Side-chain swaps in a nanobody against phosphoglycerate mutase

The target was phosphoglycerate mutase from Chloroflexota, or possibly one domain of it. The binder was a nanobody of 113 residues.

Target sequence: MRMIKILLIRHGDTDYVNEALAGRIDSPLNAEGLVQSQRVAKALKHLSINAIYASPLKRTQQTAQPLAKFLRLDVKINHELNQVNFGDWQGLSFDELIQDPNWKIFQENPALAKIPGGEDGIMVRERVSTAILKLINQYPRDAVIAIFSHGSIIRHTISHLIGLSLENLNQIRIAPASITTLAISGNKGKLLHLNQELPVNWL

Starting nanobody sequence: QVQLQESGGGLVQPGGSLRLSCAASGTGASLDFMGWYRQAPGKERELVASITDDDNTIYAESVEGRFTISRDNVKNTLYLQMNSLKPEDTAMYYCRDLDTLSWGQGTQVTVSS

This is the structural model for those sequences.
């Protein structure tokens, strides 16, 4: 039985990655992020991809662009695939974030964290799961859809589709420009590849 | 094993031009996904330009409009045409196979009056 396959791609590297929490700050790819976008396109360009989606942020659209150009597909913007609204945490360095006791709670269980001015984990899970269901219902069962988004959004998608609780969300590593593949039927999925890095990174 | 050898570096005055070459050799050598990087004294190695097998190119902001990456698949050689050179372009320049992550040995470019 054929299932819709989604390719979940995290945006490439930016100057915020590993330094500060960008959230919805519209940071562009850095030079290495642009090379990563080329590498993603090279890896995926021979697949029969039916559509390409990106979040509204520049870094996800930039990551999609080399693949979209090669395939002659539009990059469709889906606002529900936007990064978590991290509210007052946006722009803070990780050294600053460890001073907020809610940051530790967020790392352990996003459902319990209070992010000042931001979204909680339940709100994010709801909008992401609804968006993915709505999106896949537009395509036949054998379609392949590429989705360019953010680490947290990819984690929520995986967790919803395979039944992982929010307290396990941050146990999944999603690297810049990594590719995660799910096969989906209804509201359940099969995880085919997780955090596939290019080139392969075993550790 | 792919082997990469750069050449074409040297001393040039500001405003001048150089063309760097990177010869690729070894079994299965290809120029499908290649880059030029540079390292100035006391700084980290940084991307200058990259090129894919379908001629998608990326340039660092500091060199865009002045440098051009290209390749000749018959000669199995990657090029970097560097125009309007500035003292801040002084660095050791490396080619890199972005599929295998192999580095060349480097060629020095020095821009001074």
């Amino acid at each position: 039985m054929r299932m819709i396959k989604i390719l979940l791609i995290r945006h490439g590297d930016t100057d915020y990655v590993n330094e500060a929490l960008a959230g919805r700050i519209d940071s562009p790819l850095n030079a290495e992020g642009l090379v990563q976008s080329q590498r993603v396109a090279k890896a995926l360009k021979h697949l029969s991809i039916n559509a390409i989606y990106a979040s509204p942020l520049k870094r996800t659209q930039q990551t999609a662009q080399p693949l979209a150009k090669f395939l002659r597909l539009d990059v469709k913007i889906n606002h529900e695939l936007n990064q978590v609204n991290f509210g007052d945490w946006q722009g803070l360095s990780f050294d600053e974030l460890i001073q907020d006791p809610n940051w530790k709670i967020f790392q352990e269980n996003p459902a319990l964290a209070k992010i000042p001015g931001g979204e909680d984990g339940i709100m994010v899970r709801e909008r992401v799961s609804t968006a993915i269901l709505k999106l896949i219902n537009q395509y036949p069962r054998d379609a392949v859809i590429a989705i360019f988004s953010h680490g947290s959004i990819i984690r929520h998608t995986i967790s919803h589709l395979i039944g992982l609780s929010l307290e396990n969300l941050n146990q999944i590593r999603i690297a810049p420009a990594s590719i995660t593949t799910l096969a989906i039927s209804g509201n359940k999925g099969k995880l085919l590849h997780l955090n596939q890095e290019l080139p392969v990174n075993w550790l | 094993q792919v082997q990469l050898q750069e050449s074409g570096g040297g001393l040039v005055q500001p405003g001048g031009s150089l063309r760097l070459s990177c010869a690729a050799s070894g079994t299965g050598a290809s120029l499908d996904f290649m880059g030029w990087y540079r390292q100035a004294p006391g700084k980290e190695r940084e991307l200058v330009a990259s090129i894919t097998d379908d001629d998608n190119t990326i340039y660092a902001e500091s060199v865009e409009g002045r440098f051009t990456i290209s390749r000749d698949n018959v000669k199995n050689t990657l090029y970097l045409q560097m125009n309007s050179l500035k003292p801040e372009d002084t660095a050791m320049y490396y080619c890199r196979d972005l599929d295998t992550l192999s580095w060349g040995q480097g060629t020095q470019v020095t821009v001074s009056s």

The site lay mainly along a target helix bearing nonpolar Ala31, Leu34 and Val35, acidic Glu32, polar Gln38, and basic Arg39, Lys42 and Lys45. Nearby were Lys69, Phe70 and a loop residue, Pro199. Numbering is sequential along each chain and follows no antibody scheme.

All structures and binding effects described here came from computation, not experiment. Each mutant was made from the best design so far, the incumbent, and compared with it. Every swap was in the nanobody, and the starting design was the first incumbent.

1. Ser50→Tyr with Ile58→Val, both in CDR2, was predicted to be deleterious. Ser50 had hydrogen-bonded to target Gln38, whereas the tyrosine lay against Gln38 and Val35. Ile58 had covered target Leu34 and Gln38, but the shorter valine made no lasting contact. Binder Asn56 also lost its hydrogen bonds to Gln38. New salt bridges formed elsewhere, including one from binder Arg96 to target Glu32, but apparently did not compensate.

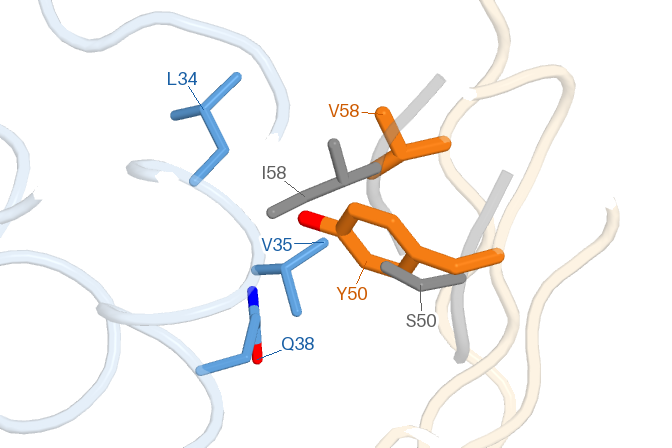
Ser50→Tyr and Ile58→Val beside target Leu34, Val35 and Gln38, with old side chains in gray, new ones in orange and target residues in blue. In every panel, a dashed line is a polar contact in that particular model; only those that persist from model to model count as bonds in the text.

2. Asn56→Ser, in CDR2, was predicted to diminish binding. The asparagine had hydrogen-bonded to target Gln38 through both backbone and side chain, while serine only grazed it. Binder Asp54 also left target Phe70, although framework Tyr37 gained a hydrogen bond to target Glu32. A hydroxyl on a short side chain seemed a poor substitute for the longer amide.

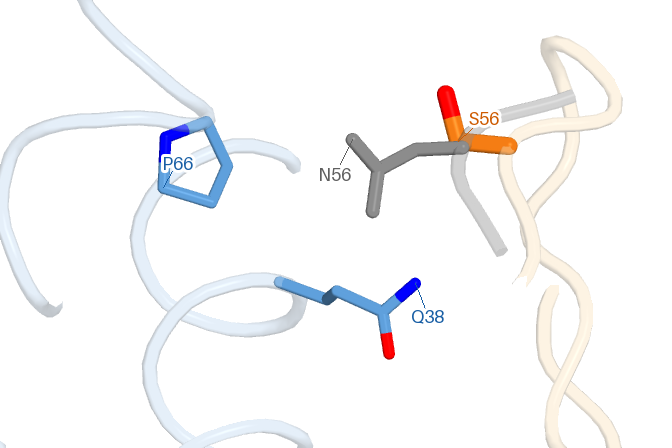
Asn56→Ser with target Gln38 and Pro66.

3. Phe33→Ser, Asp54→Gly and Asn56→Ile together were predicted to be strongly deleterious, and no reliable bound structure emerged. Phe33, in CDR1, had spread across target Val35, Gln38, Arg39 and Lys42. Asp54 had rested on target Phe70, and Asn56 had bonded to Gln38. Losing both a broad ring and an amide was a plausible cause, but the three effects could not be separated.

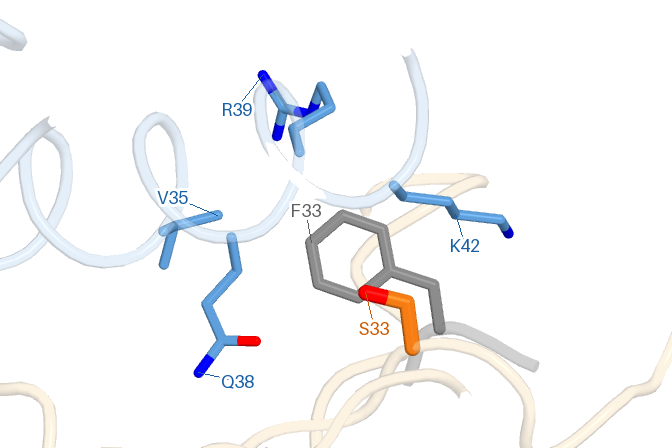
Phe33→Ser with target Val35, Gln38, Arg39 and Lys42.

4. Phe33→Tyr alone was predicted to diminish binding sharply. The complex could no longer be modelled with confidence, although the only addition was a hydroxyl. The phenylalanine ring had sat among target Val35, Gln38, Arg39 and Lys42, a space that may have offered neither room nor a bonding partner for a polar tip.

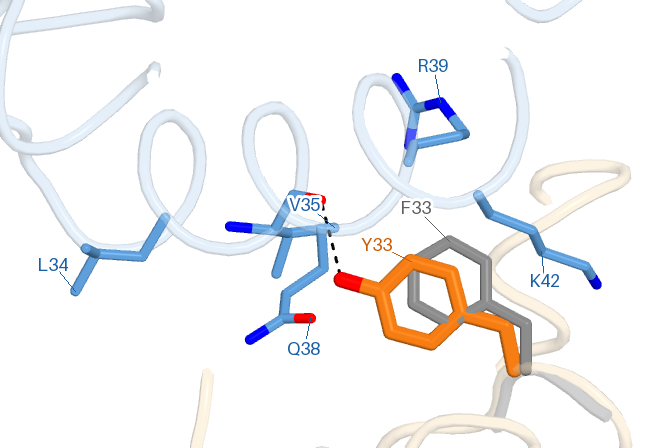
Phe33→Tyr with target Leu34, Val35, Gln38, Arg39 and Lys42.

5. A large deleterious effect was predicted for Leu98→Met with Asp99→Asn, both in CDR3. Leu98 had touched target Val35 and hydrogen-bonded through its backbone to Arg39, while Asp99 had formed a salt bridge with target Lys42. The mutant had no dependable binding geometry. Asparagine keeps the shape of aspartate without its charge, so loss of the bridge was a reasonable suspect, though the methionine may have contributed.

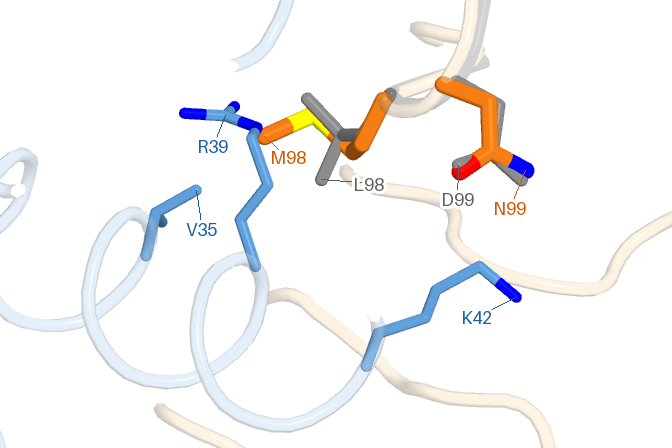
Leu98→Met and Asp99→Asn with target Val35, Arg39 and Lys42.

6. Thr52→Ser, in CDR2, was predicted to be deleterious. Threonine had pressed against target Gln38, but serine, a methyl group smaller, scarcely reached it. Binder Asn56 lost its bonds to Gln38 and Asp54 lost its contact with target Phe70, despite added packing on target Lys42. Some bulk at position 52 probably helped seat the loop.

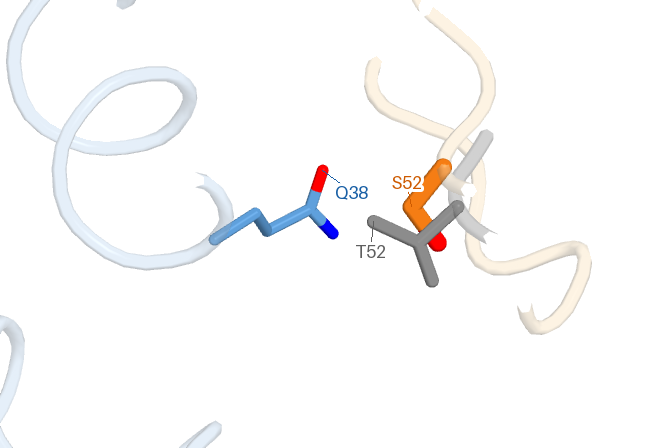
Thr52→Ser with target Gln38.

7. Ile58→Ala with Asp99→Ser was predicted to diminish binding greatly, and the binder could not be placed reliably. One swap cut back the side chain that had covered target Leu34 and Gln38. The other removed the charge that had paired with target Lys42. Either loss, or both, could have been responsible.

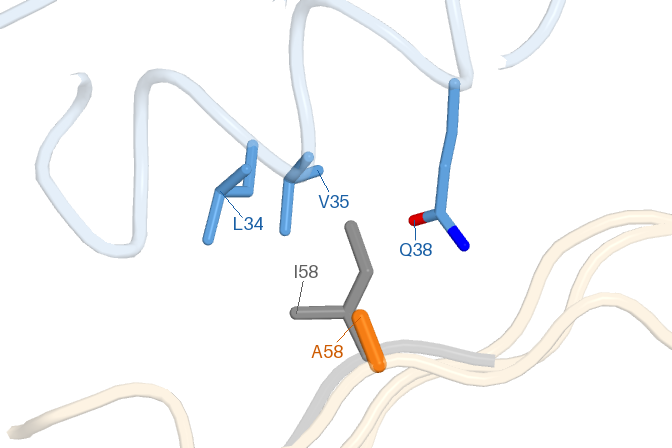
Ile58→Ala, laid onto the incumbent's pose, with target Leu34, Val35 and Gln38.

8. For Thr52→Arg with Asp99→Asn, the prediction was strongly deleterious, with no trustworthy complex. A long, positive side chain replaced the compact threonine beside target Gln38, and the acidic partner of target Lys42 was neutralized. Both swaps made the binder more positive, which probably suited this basic helix poorly.

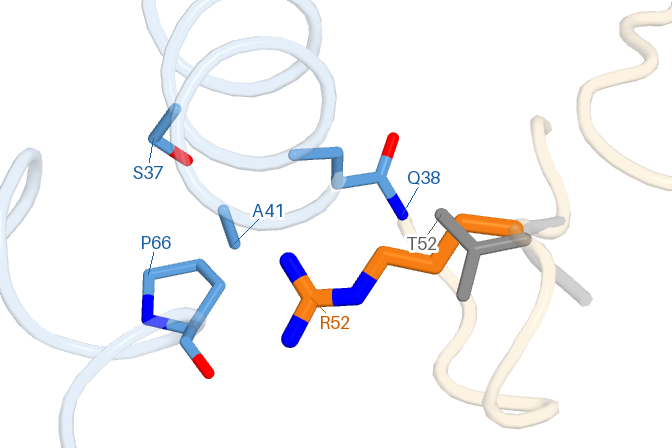
Thr52→Arg, laid onto the incumbent's pose, with target Ser37, Gln38, Ala41 and Pro66.

9. Phe33→Val, Ser50→Thr and Leu98→Met were jointly predicted to be highly deleterious. Valine offered less surface than the ring that had spanned the helix. Threonine added a methyl beside the hydrogen bond to target Gln38, and methionine reshaped the side chain next to target Val35. Without a credible model of the complex, no single cause could be identified.

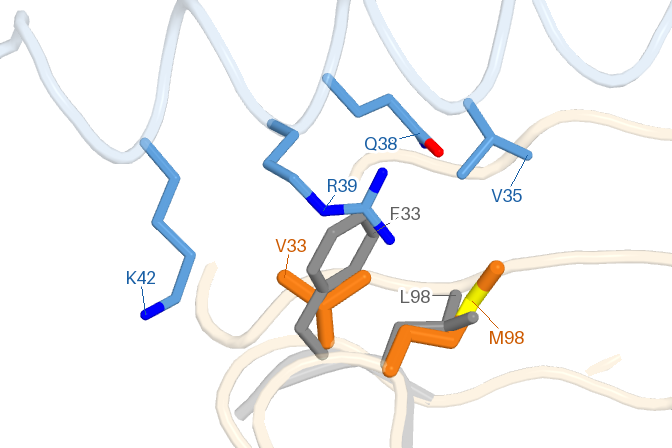
Phe33→Val and Leu98→Met, laid onto the incumbent's pose, with target Val35, Gln38, Arg39 and Lys42.

10. Phe33→Tyr, Asp54→Gln and Ile58→Leu were predicted to diminish binding severely, leaving the binder's position uncertain. The latter two swaps altered side chains that had met target Phe70, Leu34 and Gln38. Since the tyrosine alone had produced a similar result in mutant 4, little could be learned about its companions.

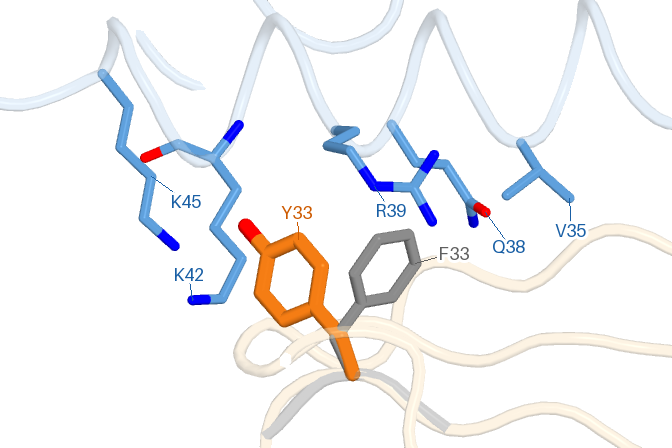
Phe33→Tyr, laid onto the incumbent's pose, with target Val35, Gln38, Arg39, Lys42 and Lys45.

11. The combination of Phe33→Trp, Asn56→Tyr and Leu98→Asp was predicted to be strongly deleterious. No convincing complex was obtained. Tryptophan enlarged the ring that had lain on the helix, tyrosine replaced an amide bonded to target Gln38, and aspartate brought a charge to a position beside nonpolar target Val35. Crowding and the cost of burying a charge were both possible explanations.

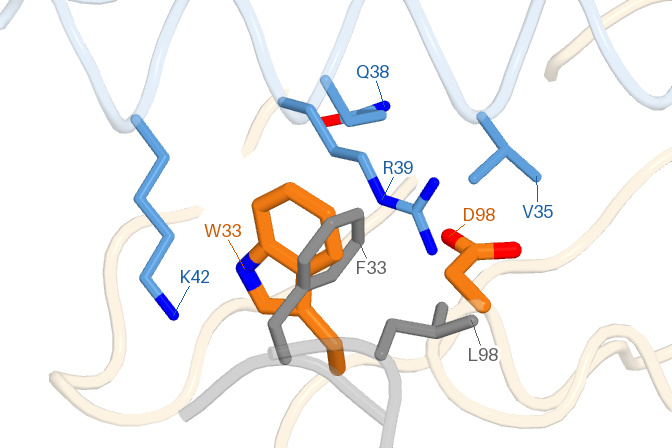
Phe33→Trp and Leu98→Asp with target Val35, Gln38, Arg39 and Lys42.

12. Binding was predicted to diminish greatly with Phe33→Val, Asn56→Phe and Leu101→Phe. These swaps shrank the main CDR1 contact, removed the amide that had met target Gln38, and enlarged the CDR3 residue resting on target Pro199. The modelled arrangement was too uncertain to show whether the new rings found partners.

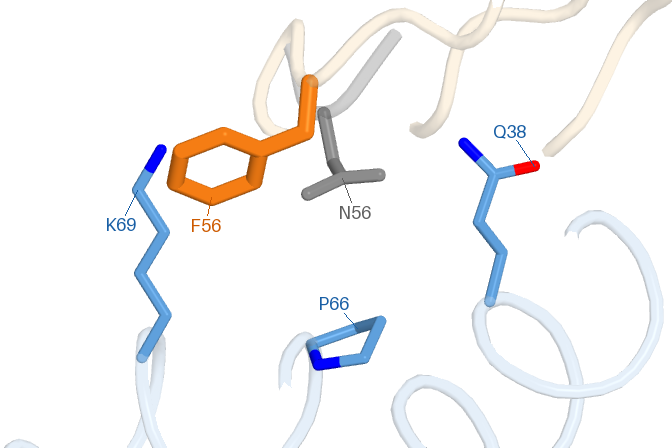
Asn56→Phe, laid onto the incumbent's pose, with target Gln38, Pro66 and Lys69.

13. Leu98→Gln was predicted to be beneficial, and this mutant became the incumbent. Glutamine kept the backbone hydrogen bond to target Arg39, though not leucine's packing on Val35 in this model. Salt bridges appeared from binder Asp54 to target Lys45 and from binder Arg96 to target Glu32. A neutral, polar side chain may have suited these charged surroundings better than leucine. The single swap accounted for the gain, but its mechanism could only be inferred.

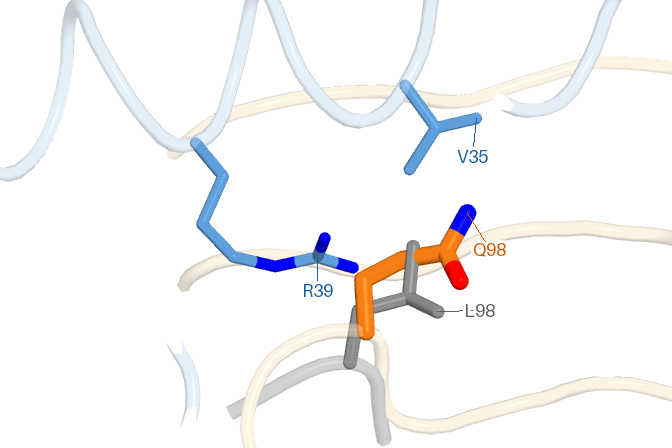
Leu98→Gln with target Val35 and Arg39.

14. Phe33→Val with Leu101→Tyr was predicted to diminish binding relative to the new incumbent. Valine reached only target Gln38, giving up Val35, Arg39 and Lys42. Tyrosine kept the contact with target Pro199, and also packed against Arg39 and hydrogen-bonded to it. Binder Asp32 gained a salt bridge to Lys42, while Asp54 lost its bridge to Lys45. The reduced coverage at position 33 probably outweighed the additions.

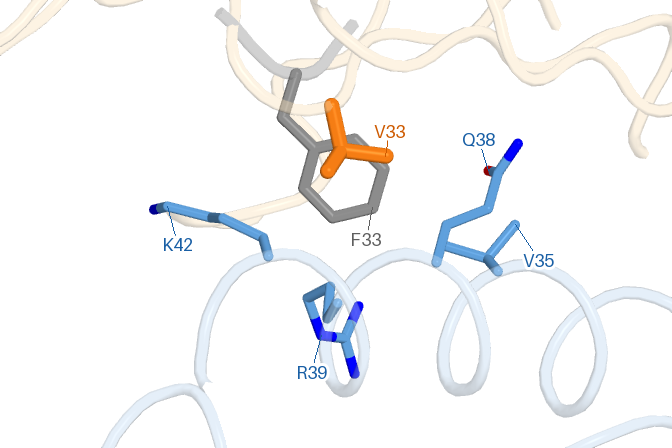
Phe33→Val with target Val35, Gln38, Arg39 and Lys42.

15. Phe33→Trp, Asp53→Tyr and Leu101→Pro were predicted to be severely deleterious, and no reliable structure of the complex remained. Besides enlarging the ring on the helix, the swaps removed a CDR2 salt bridge to target Lys45. They also put a backbone-constraining proline where leucine had touched target Pro199. Any of these could have disturbed the fit.

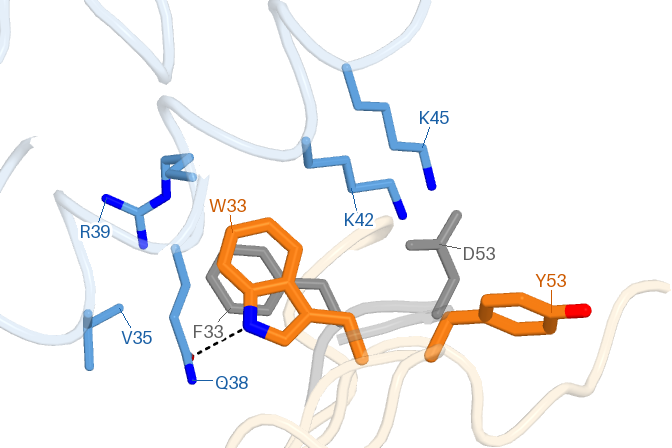
Phe33→Trp and Asp53→Tyr with target Val35, Gln38, Arg39, Lys42 and Lys45.

16. Ser30→Asn, Thr52→Asp and Asp54→Gly were predicted to boost binding, and all three were carried forward. Position 30, in CDR1, had no persistent target contact before or after. Asp52 packed on target Gln38 as threonine had, while Gly54 gave up the contacts with target Lys45 and Phe70. Binder Ser50 and the Asn56 side chain lost their hydrogen bonds to Gln38, but Asn56 found target Lys69, and binder Asp53 and Asp99 packed against Lys42. Glycine may have let the loop settle differently, with Asp52 preserving its negative charge, but no swap was tested alone.

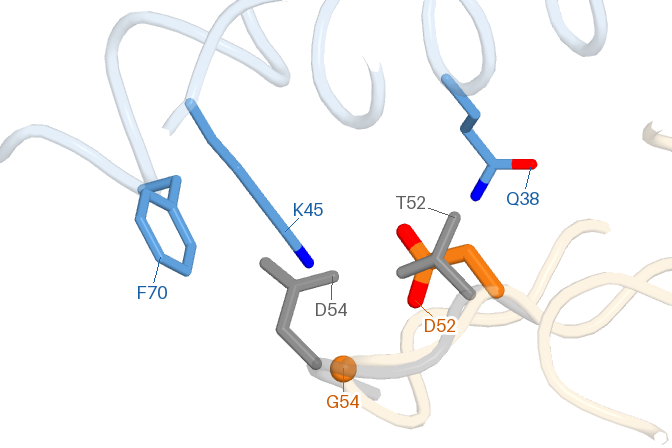
Thr52→Asp and Asp54→Gly with target Gln38, Lys45 and Phe70.

17. The prediction for Asp32→Asn, Phe33→Ile and Asn56→Phe was deleterious. Binder position 32 only brushed target Lys42 in either form. Ile33 retained target Gln38, Arg39 and Lys42 but missed Val35. Phe56 kept the backbone bond to Gln38 and traded the hydrogen bond to Lys69 for packing on target Gln65, Pro66 and Lys69. Binder Ser50 regained its bond to Gln38, while Tyr37 lost one to target Glu32. The added nonpolar contact evidently did not repay the losses.

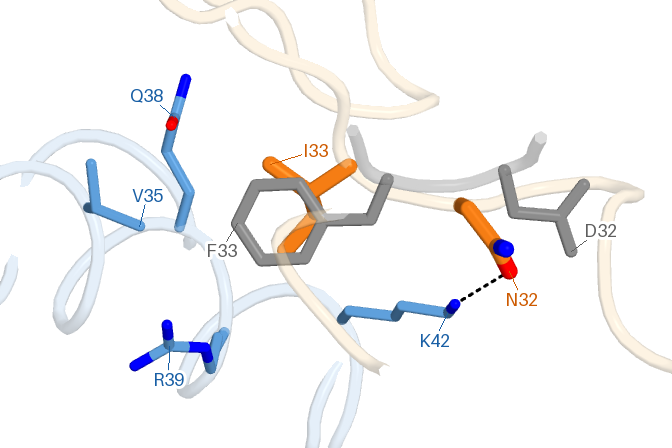
Phe33→Ile and Asp32→Asn with target Val35, Gln38, Arg39 and Lys42.

18. Met34→Ala in CDR1 with Thr57→Pro in CDR2 was predicted to be beneficial, and the pair joined the incumbent. Neither position made a stable target contact before or after, and binder Phe33 lost its packing on target Lys42. The contacts therefore did not explain the gain. An indirect effect on loop shape or stiffness was possible, since the swaps lay next to binder Phe33, Asn56 and Ile58.

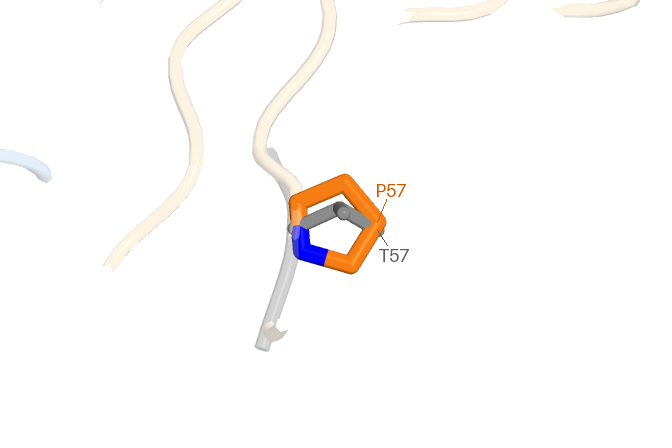
Thr57→Pro, with no target residue close enough to be drawn.

Mutant 18 was the best design overall. It carried Ser30→Asn, Met34→Ala, Thr52→Asp, Asp54→Gly, Thr57→Pro and Leu98→Gln. It was predicted to bind far better than the starting design, and its interface was modelled with confidence.

Final nanobody sequence: QVQLQESGGGLVQPGGSLRLSCAASGTGANLDFAGWYRQAPGKERELVASIDDGDNPIYAESVEGRFTISRDNVKNTLYLQMNSLKPEDTAMYYCRDQDTLSWGQGTQVTVSS

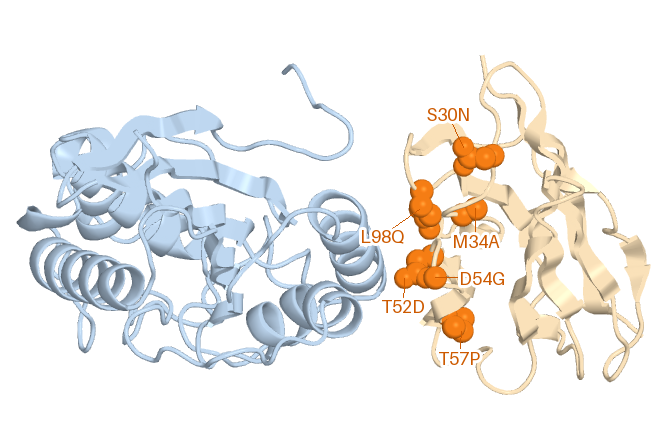
The whole final complex, with the target in pale blue, the binder in pale orange and side chains that differ from the start as orange spheres.

For this target, the predictions favored nonpolar cover over the middle of the helix. In the final model, binder Phe33 lay across target Val35, Gln38 and Arg39, and binder Ile58 covered Leu34, Val35 and Gln38. Framework Leu47 met target Ala31 and Val35, and binder Leu101 rested on target Pro199. Every mutant that replaced Phe33 or Ile58 fared worse, although only Phe33→Tyr was tested alone.

Around this patch, the predictions favored polar and charged partners. Binder Asp52 and the backbone of Asn56 hydrogen-bonded to target Gln38, and Asn56 also reached target Lys69. Neutral Gln98, the one improvement traced to a single swap, bonded through its backbone to target Arg39 and touched Val35 in the final model. Binder Asp53 and Asp99 paired with target Lys45 and Lys42, respectively, while binder Tyr37 and Arg96 engaged target Glu32. Arg96 also lay close to the like charge of Arg39, a possible liability. The acid at binder position 54 was dispensable, at least alongside Asp52.

The clearest swaps to avoid were tyrosine at binder position 33 and serine at 52 or 56. Combinations that removed the charge of Asp53 or Asp99 were also strongly disfavored. Overall, the predictions favored a plain phenyl ring and a branched aliphatic side chain on the helix, hydrogen-bonding groups around target Gln38, and carboxylates facing target Lys42 and Lys45.